# Side-chain substitutions in a nanobody designed against an ArdC-like protein

The target was the ArdC-like ssDNA-binding domain-containing protein of *Aliarcobacter butzleri*.

Target sequence: MANVVELYLEAVEETVKGISVKGVNKPINGESSREYKGLNSLILFNAIAQNKFDSNKFYSQASLNSEESAYEIKSGEKGIMLFSSKLVETGEVRTKKNSTETYRVQERKLSYYYVFNENQIQLRKGNVA

Starting nanobody, numbered sequentially along the chain: QVQLVEYGGGSVQAGGYLRLSCVASGSTSYLNLMGWYRQAPGKERELVASIYGEVPRYYADSVKGRFTISRDNAKNTVYLQMNSLKPEDTAVYYCAAIDFRDVNSVYWGQGTQVTVSS

Predicted structure:
């Protein structure tokens, strides 16, 4: 499995090749309407240009795989890798200063996830728009 | 805010050596991942080497055995020791750093020119 650090640095390389973003609507999360930021925004601008998507809305694989999703990923479509950081437990337990209380130690780690453009999804079989 | 400044670029004959430095200043506590990129005329920017903490994590095949990345956390400085330089190493070299609190923000230095002549 490729190291997440290497995948991230490869994504940085791809974004510095430069694709014009003028005249293209900023990519948004289709559920929350929030704009993507920084590197992730640039990754999605590149994806729109390269795949000729006509929508700026993206949906996470996790949301689409949820039991409650009305939508599914079209056969053969590939997700677009984005990056985040998240807190993960290290397995270490420490005692709070001046206390007998304990807490589980966490660290912030680089991770990735997949999103799909609105053009890559469809209503699930049996659903009505 | 983080600022990166590269030092050590210049002109050298093939077979020579240079040592690049990248000094980080500002809010540097979370710059765990840093690296060197280069861009030669007419070519795309490419990753040369990266370091996580004080552990080197990547070298491009074209530089393995010749370049060494290292880090002095006390000085917030990352180095690229470039030995056995070739004309193909001619490029602008950029330092990059990632703040783990916001992995979508990549900090870049202004770049430093390295020119290797035959």
């Amino acid at each position: 499995m490729a190291n997440v650090v290497e995948l991230y640095l490869e994504a940085v390389e791809e974004t510095v090749k430069g694709i014009s973003v003028k005249g293209v609507n900023k990519p948004i999360n289709g559920e929350s309407s929030r704009e993507y930021k920084g590197l992730n925004s640039l990754i999605l601008f590149n994806a729109i240009a390269q795949n000729k998507f006509d929508s700026n809305k993206f949906y996470s694989q996790a949301s689409l795989n949820s039991e409650e999703s009305a939508y599914e990923i079209k056969s053969g479509e590939k997700g677009i890798m984005l990056f985040s950081s998240k807190l993960v437990e290290t397995g270490e337990v420490r005692t709070k200063k001046n206390s007998t209380e304990t807490y589980r130690v966490q660290e912030r780690k680089l991770s990735y996830y997949y999103v799909f453009n609105e053009n890559q999804i469809q209503l699930r079989k049996g659903n009505v728009a | 805010q983080v600022q990166l400044v590269e030092y050590g670029g210049g002109s050298v004959q093939a077979g020579g050596y240079l040592r690049l430095s990248c000094v980080a200043s500002g809010s540097t506590s979370y710059l765990n991942l840093m690296g060197w990129y280069r861009q030669a005329p007419g070519k795309e920017r490419e990753l040369v080497a990266s370091i996580y903490g004080e552990v080197p994590r990547y070298y491009a095949d074209s530089v393995k055995g010749r370049f060494t990345i290292s880090r002095d956390n006390a000085k917030n400085t990352v180095y690229l020791q470039m030995n056995s330089l070739k004309p193909e190493d001619t490029a602008v070299y950029y330092c990059a750093a990632i703040d783990f609190r916001d992995v979508n923000s990549v900090y870049w230095g202004q770049g430093t020119q390295v020119t290797v002549s035959s």

All structures and outcomes here are computed predictions, untested by experiment.

## Trial 1: Ile98Leu

Leucine replaced the nanobody's CDR3 residue Ile98, which lay against target Tyr8. The result was a large predicted loss, and the substitution was discarded. No reliable binding mode emerged. Since these side chains are isomers, the position appeared sensitive to shape as well as hydrophobicity.

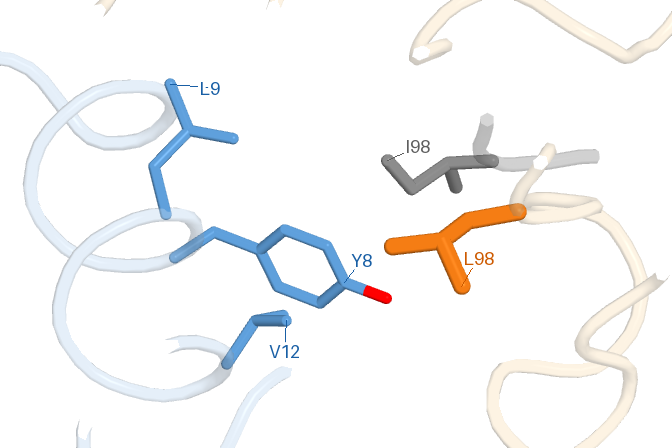
Ile98Leu near Tyr8, Leu9 and Val12, with the old side chain gray, the new one orange and target residues blue. These views use one predicted model apiece and draw its polar contacts as dashes; some don't hold up in repeat predictions, and the text doesn't count them.

## Trial 2: Tyr58Met and Arg101Tyr

Tyr58 in CDR2 had no lasting contact with the target, while Arg101 in CDR3 grazed target Arg108. Replacing both was predicted to destabilize the complex severely, so the parent sequence stood. The variant could not be placed with confidence, and these sparse contacts did not explain why.

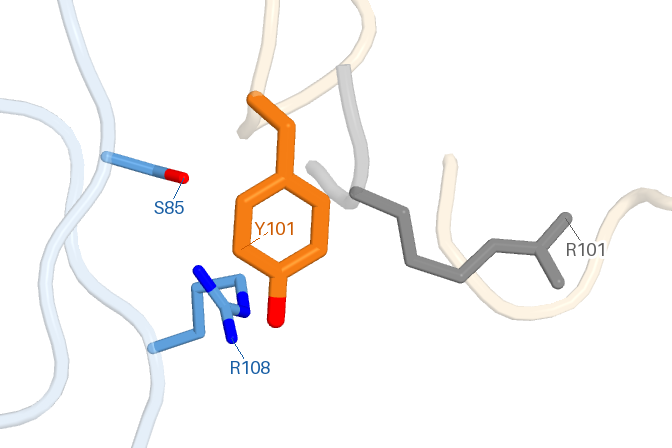
Arg101Tyr, overlaid on the parent's pose, near target Ser85 and Arg108.

## Trial 3: Ser105Val

Ser105 in CDR3 made no persistent contact with the target. Valine there was expected to enhance affinity, and the variant became the parent sequence.

Val105 made no steady contact either, and nanobody Glu46 now approached the like-charged target Glu13. Neither observation explained the gain, although valine's β-branch may have helped to organize the loop.

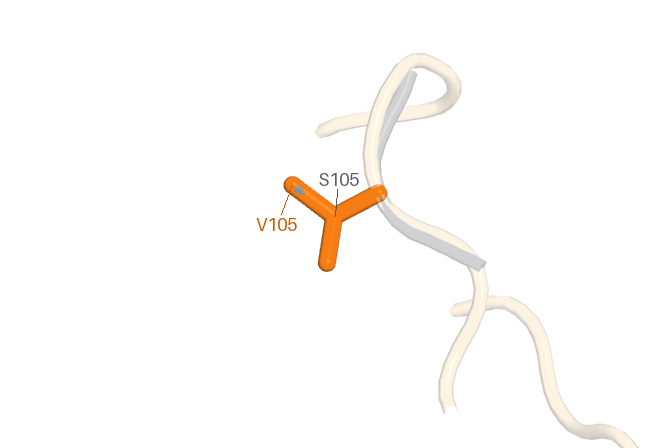
Ser105Val, with no target residue close enough to be drawn.

## Trial 4: Leu33Ile and Tyr58Arg

Leu33 in CDR1 rested against Val5, Tyr8 and Leu9 of the target helix, and Tyr58 was not engaged. The paired substitutions gave a predicted gain and were carried forward.

Ile33 retained Tyr8 and Leu9, while Arg58 met Leu9 and formed salt bridges with target Glu6 and Glu13. Nanobody Glu46 no longer approached Glu13, and nanobody Leu47 lost its Leu9 contact and backbone hydrogen bond to Glu13. Either hydrophobic fit or charge pairing could have contributed.

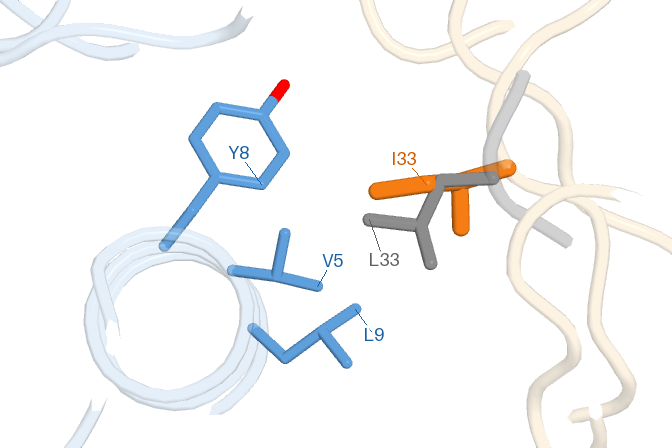
Leu33Ile beside target Val5, Tyr8 and Leu9.

## Trial 5: Ile98Phe and Asn104Asp

Ile98 touched target Tyr8. Asn104 in CDR3 lay along target Lys37, Gly38 and Asn40, and hydrogen-bonded to Leu39 and Asn40. Changing both was expected to reduce affinity sharply, and neither substitution was kept.

The nanobody shifted: Phe98 reached Tyr8 and Val12, but Ile33 left Tyr8. Asp104 touched Lys37 and made a backbone hydrogen bond to Gly38, abandoning Leu39 and Asn40. Aspartate lacks asparagine's side-chain hydrogen-bond donor, a plausible cause, though the bulkier Phe98 could also have been responsible.

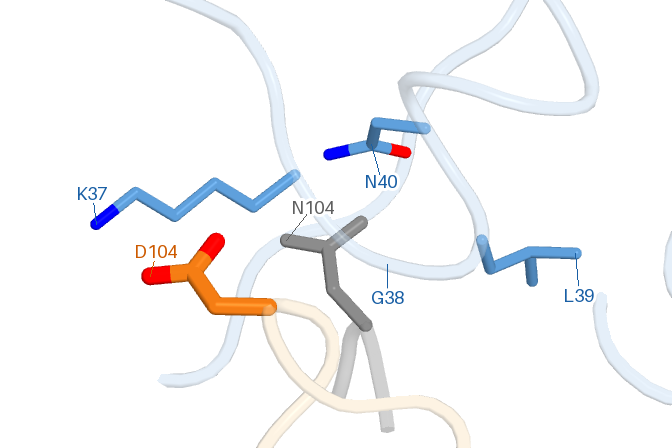
Asn104Asp beside target Lys37, Gly38, Leu39 and Asn40.

## Trial 6: Val103Thr

Val103 in CDR3 nestled among target Tyr8, Phe83, Ser84 and Leu110, with its backbone hydrogen-bonded to Tyr8. Threonine brought a large predicted loss and was rejected. The modelled binding mode became uncertain. Threonine has nearly valine's shape, so its hydroxyl was probably costly to bury in this largely nonpolar pocket.

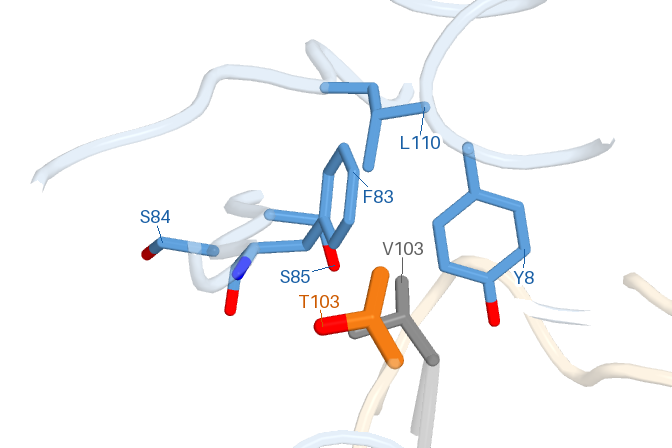
Val103Thr among target Tyr8, Phe83, Ser84 and Leu110.

## Trial 7: Ile33Val and Phe100Leu

Ile33 contacted target Tyr8 and Leu9. Phe100 in CDR3 covered target Arg108, Lys109 and Leu110, and its backbone hydrogen-bonded to Ser85. Together, the substitutions were predicted to destabilize the complex greatly, leaving the parent sequence in place. No dependable arrangement was found. Both side chains had shrunk, and either may have left too little nonpolar contact.

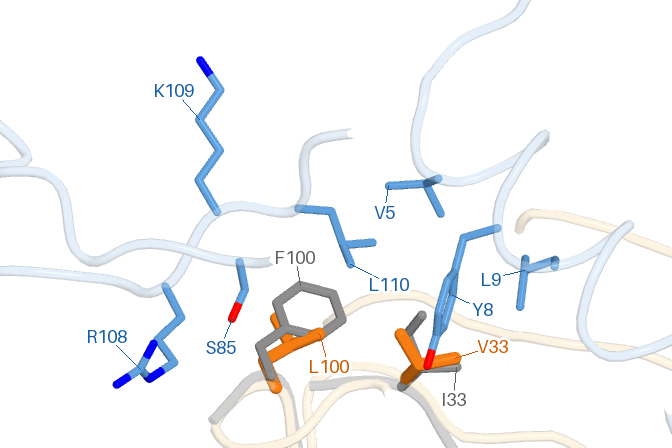
Phe100Leu and Ile33Val with target Tyr8, Leu9, Arg108, Lys109 and Leu110.

## Trial 8: Phe100Tyr

This substitution added a hydroxyl to the ring lying across target Arg108, Lys109 and Leu110. A large predicted loss followed, and Phe100 stayed. The variant had no well-defined position on the target. The site may have lacked room or a partner for the hydroxyl; aromatic character alone did not suffice.

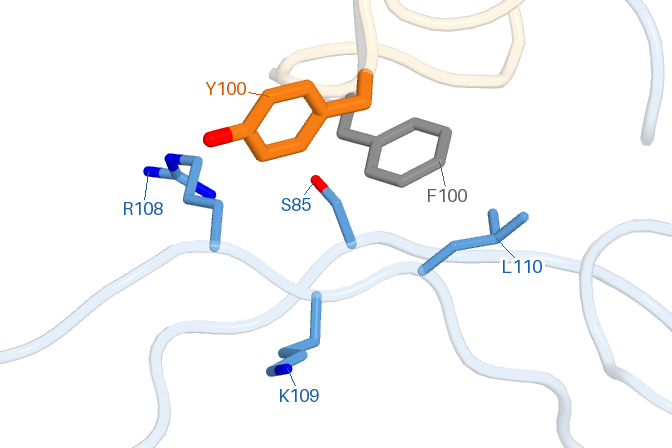
Phe100Tyr near target Ser85, Arg108, Lys109 and Leu110.

## Trial 9: Val103Leu and Asn104Gly

Val103 occupied the target pocket lined by Tyr8, Phe83 and Leu110, while Asn104 bonded to the neighboring Leu39 and Asn40. The double substitution was expected to reduce affinity greatly and was dropped. Its contacts could not be assigned reliably. Leucine may have crowded the pocket, or glycine may have removed needed hydrogen bonds and loosened the loop.

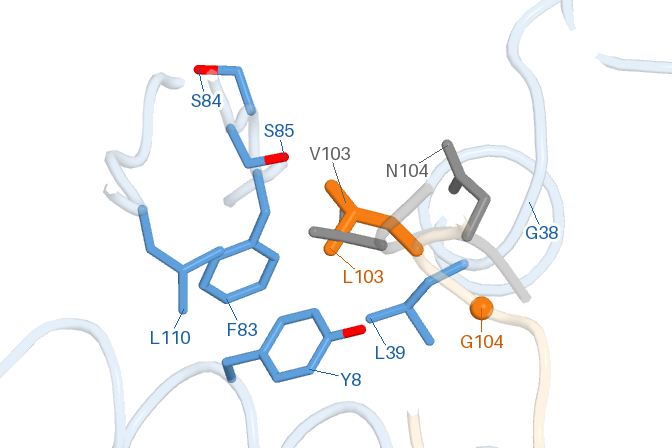
Val103Leu and Asn104Gly near target Tyr8, Gly38, Leu39, Phe83 and Leu110.

## Trial 10: Ser50Arg and Tyr52Glu

In CDR2, Ser50 touched target Leu9 and Tyr52 leaned on target Val5. Introducing the charged pair produced a large predicted loss, so the parent sequence was retained.

Arg50 kept Leu9 and gained a salt bridge with Glu13, but Glu52 only brushed Val5. Ile33 also lost Tyr8, Arg58 lost Leu9, and Phe100 lost Lys109. The disturbed packing apparently outweighed the new ion pair.

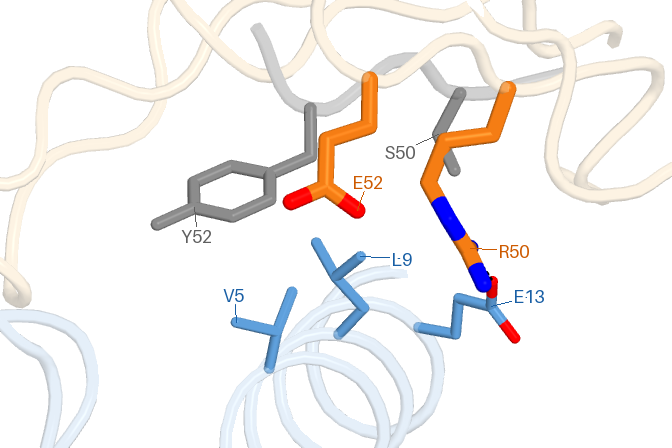
Ser50Arg and Tyr52Glu facing target Val5, Leu9 and Glu13.

## Trial 11: Ser50Asp and Val103Arg

Ser50 adjoined target Leu9, and Val103 filled the hollow beside target Tyr8 and Phe83. These substitutions were predicted to destabilize the complex severely and were set aside. No credible binding mode remained. Arginine was probably too long and charged for the pocket, while Asp50 may have been repelled by the acidic target helix.

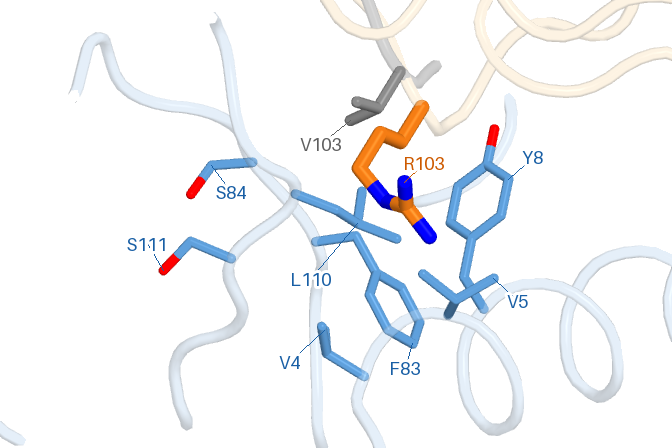
Val103Arg, overlaid on the parent's pose, near target Tyr8, Phe83, Ser84 and Leu110.

## Trial 12: Thr28Ser and Ile98His

Thr28 in CDR1 had no steady partner, whereas Ile98 met target Tyr8. This pair was predicted to stabilize the complex and entered the parent sequence.

Ser28 remained unengaged, but His98 contacted target Tyr8 and Val12 and hydrogen-bonded to Tyr8. Nanobody Tyr37 gained contact with target Val16, and Arg58 lost its bridge to Glu6. Histidine offered a polar partner for tyrosine that leucine and phenylalanine could not, making it the likelier contributor, although it was not tried alone.

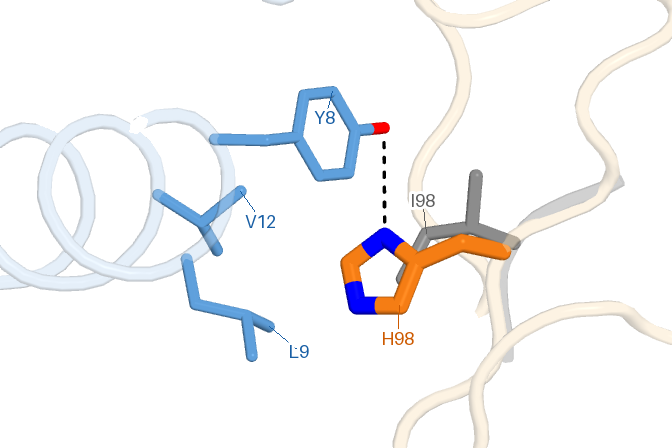
Ile98His beside target Tyr8, Leu9 and Val12.

## Trial 13: Gly53Asn and Val103Ile

Gly53 in CDR2 made no regular contact, while Val103 sat among target Tyr8, Phe83, Ser84 and Leu110. The combination gave a predicted loss and was not adopted.

Asn53 found no partner. Ile103 preserved valine's contacts, but neighboring Asn104 lost a hydrogen bond to target Asn40. The extra carbon may have nudged the loop, though an effect of Asn53 could not be excluded.

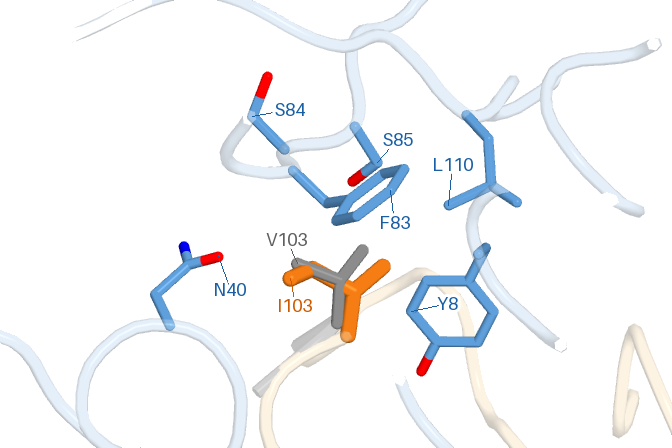
Val103Ile among target Tyr8, Asn40, Phe83 and Leu110.

## Trial 14: Asp99Phe and Val103Ile

The same substitution at the pocket residue Val103 was paired with replacement of Asp99, a CDR3 residue without lasting target contacts. Affinity was expected to fall sharply, and the parent sequence stood.

Phe99 stayed unengaged and Ile103 held the pocket. However, Asn104 lost packing and a hydrogen bond with target Asn40, Val106 left target Val12, and Arg101 approached the like-charged target Arg108. Asp99 may have supported the loop's shape or offset its positive charge.

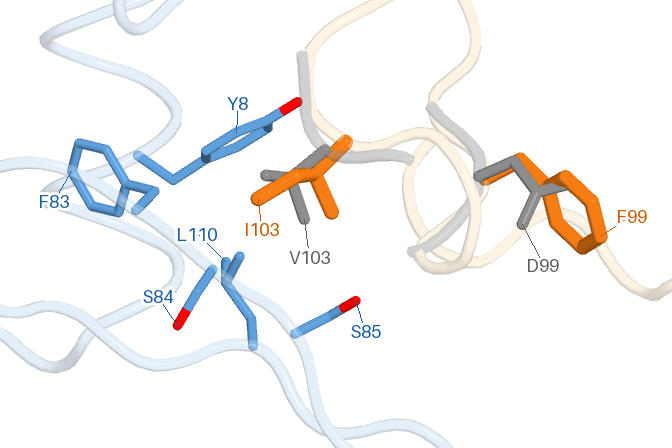
Val103Ile and Asp99Phe near target Tyr8, Phe83, Ser85 and Leu110.

## Trial 15: Arg58Tyr

Arg58, which now touched target Leu9 and formed salt bridges with Glu10 and Glu13, was returned to tyrosine. Predicted affinity was essentially unchanged, and arginine was retained.

Tyr58 made no steady contact and Ile33 lost Leu9, but Leu47 regained its backbone hydrogen bond to Glu13. The salt bridges evidently added little net benefit, perhaps because water competed for the charges. Ile33 thus became the likelier source of the gain in trial 4.

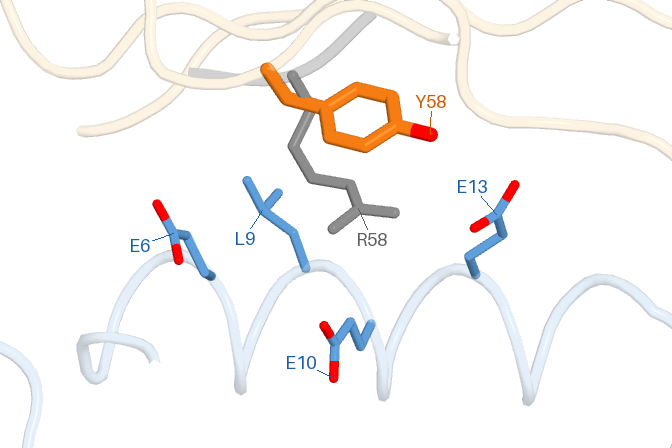
Arg58Tyr facing target Glu6, Leu9, Glu10 and Glu13.

## Trial 16: Arg101Ile and Val103Ile

Arg101 lay alongside target Arg108, and Val103 occupied the pocket at target Tyr8. Isoleucine at both positions was predicted to destabilize the complex, and the variant was discarded.

Both new residues kept their predecessors' contacts, yet Asn104 again lost a hydrogen bond to Asn40. That recurred in every Ile103 variant, suggesting that overfilling the pocket disturbed the adjacent residue, although Val103Ile was never isolated.

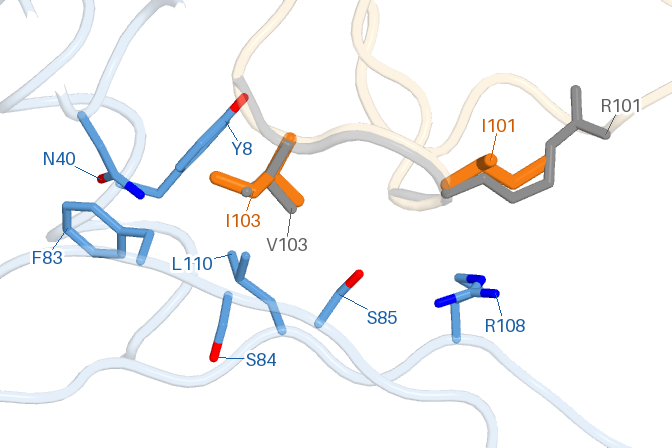
Val103Ile and Arg101Ile near target Tyr8, Asn40, Phe83, Arg108 and Leu110.

## Trial 17: Ile33Val

Ile33, now spanning target Val5, Tyr8 and Leu9, was shortened by one carbon. The outcome was a predicted loss, so isoleucine remained.

Val33 made only glancing contact with Leu9. Ser50 lost Leu9, Val103 lost its packing against Tyr8, and Phe100 traded Lys109 for Tyr8; Arg58 regained its bridge to Glu6. Valine seemed too short to span the hydrophobic face of the helix.

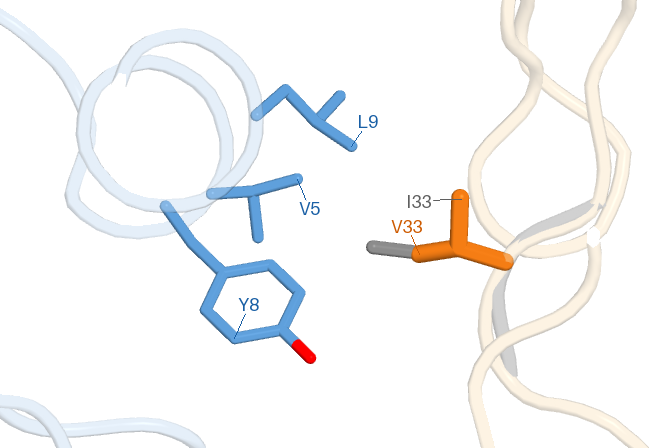
Ile33Val opposite target Val5, Tyr8 and Leu9.

## Trial 18: Asn32Asp and Arg101Ile

Asn32 in CDR1 skimmed target Arg108, against which Arg101 also rested. The two substitutions were expected to reduce affinity and were not kept.

Asp32 formed no lasting contact despite its complementary charge. Ile101 only grazed target Ser85 and Arg108, and Val106 lost target Val12. Arginine's reach may have mattered more than its charge, but the two substitutions could not be separated.

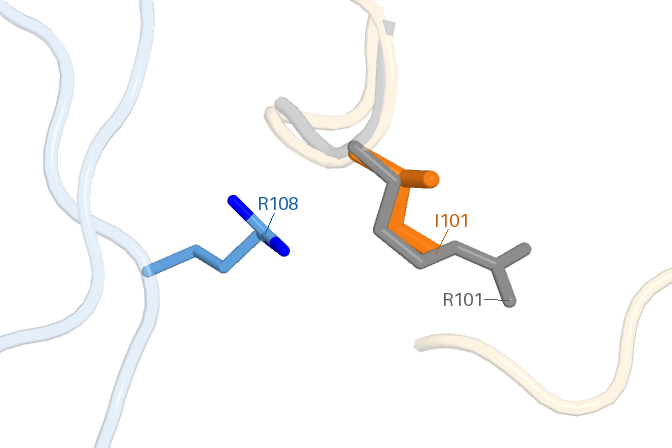
Arg101Ile beside target Arg108.

## The resulting design

The best design, from trial 12, carried Thr28Ser, Leu33Ile, Tyr58Arg, Ile98His and Ser105Val. It showed a large predicted gain over the starting nanobody, with a moderately confident modelled interface.

Final sequence: QVQLVEYGGGSVQAGGYLRLSCVASGSSSYLNIMGWYRQAPGKERELVASIYGEVPRRYADSVKGRFTISRDNAKNTVYLQMNSLKPEDTAVYYCAAHDFRDVNVVYWGQGTQVTVSS

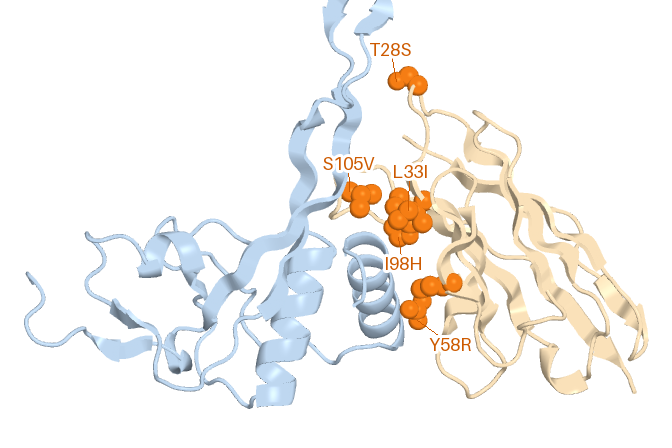
The final complex, with the target pale blue, the nanobody pale orange and the changed side chains as orange spheres.

## What the predictions favored

Along the target helix, the predictions favored close nonpolar fit. Ile33 covered target Val5, Tyr8 and Leu9, where valine appeared too short, with the uncharged Ser50 and Tyr52 alongside. His98 combined packing with a hydrogen bond to Tyr8. Nanobody Tyr37, Arg45, Val106 and Trp108 covered target Val12 and Val16 but were never varied.

CDR3 appeared especially exacting. The preferred side chains were an unmodified phenyl ring at position 100 against target Arg108 to Leu110, a compact valine at 103 in the Tyr8, Phe83 and Leu110 pocket, and an asparagine amide at 104 beside target Leu39 and Asn40. Valine was favored at 105, for reasons the contacts did not reveal.

The predictions argued against leucine at 98, a hydroxyl at 100 or 103, and, less directly because the substitutions were paired, extra bulk at 103 or replacement of Asp99, Arg101 or Asn104. Salt bridges to the helix's glutamates appeared optional and did not make up for disrupted packing.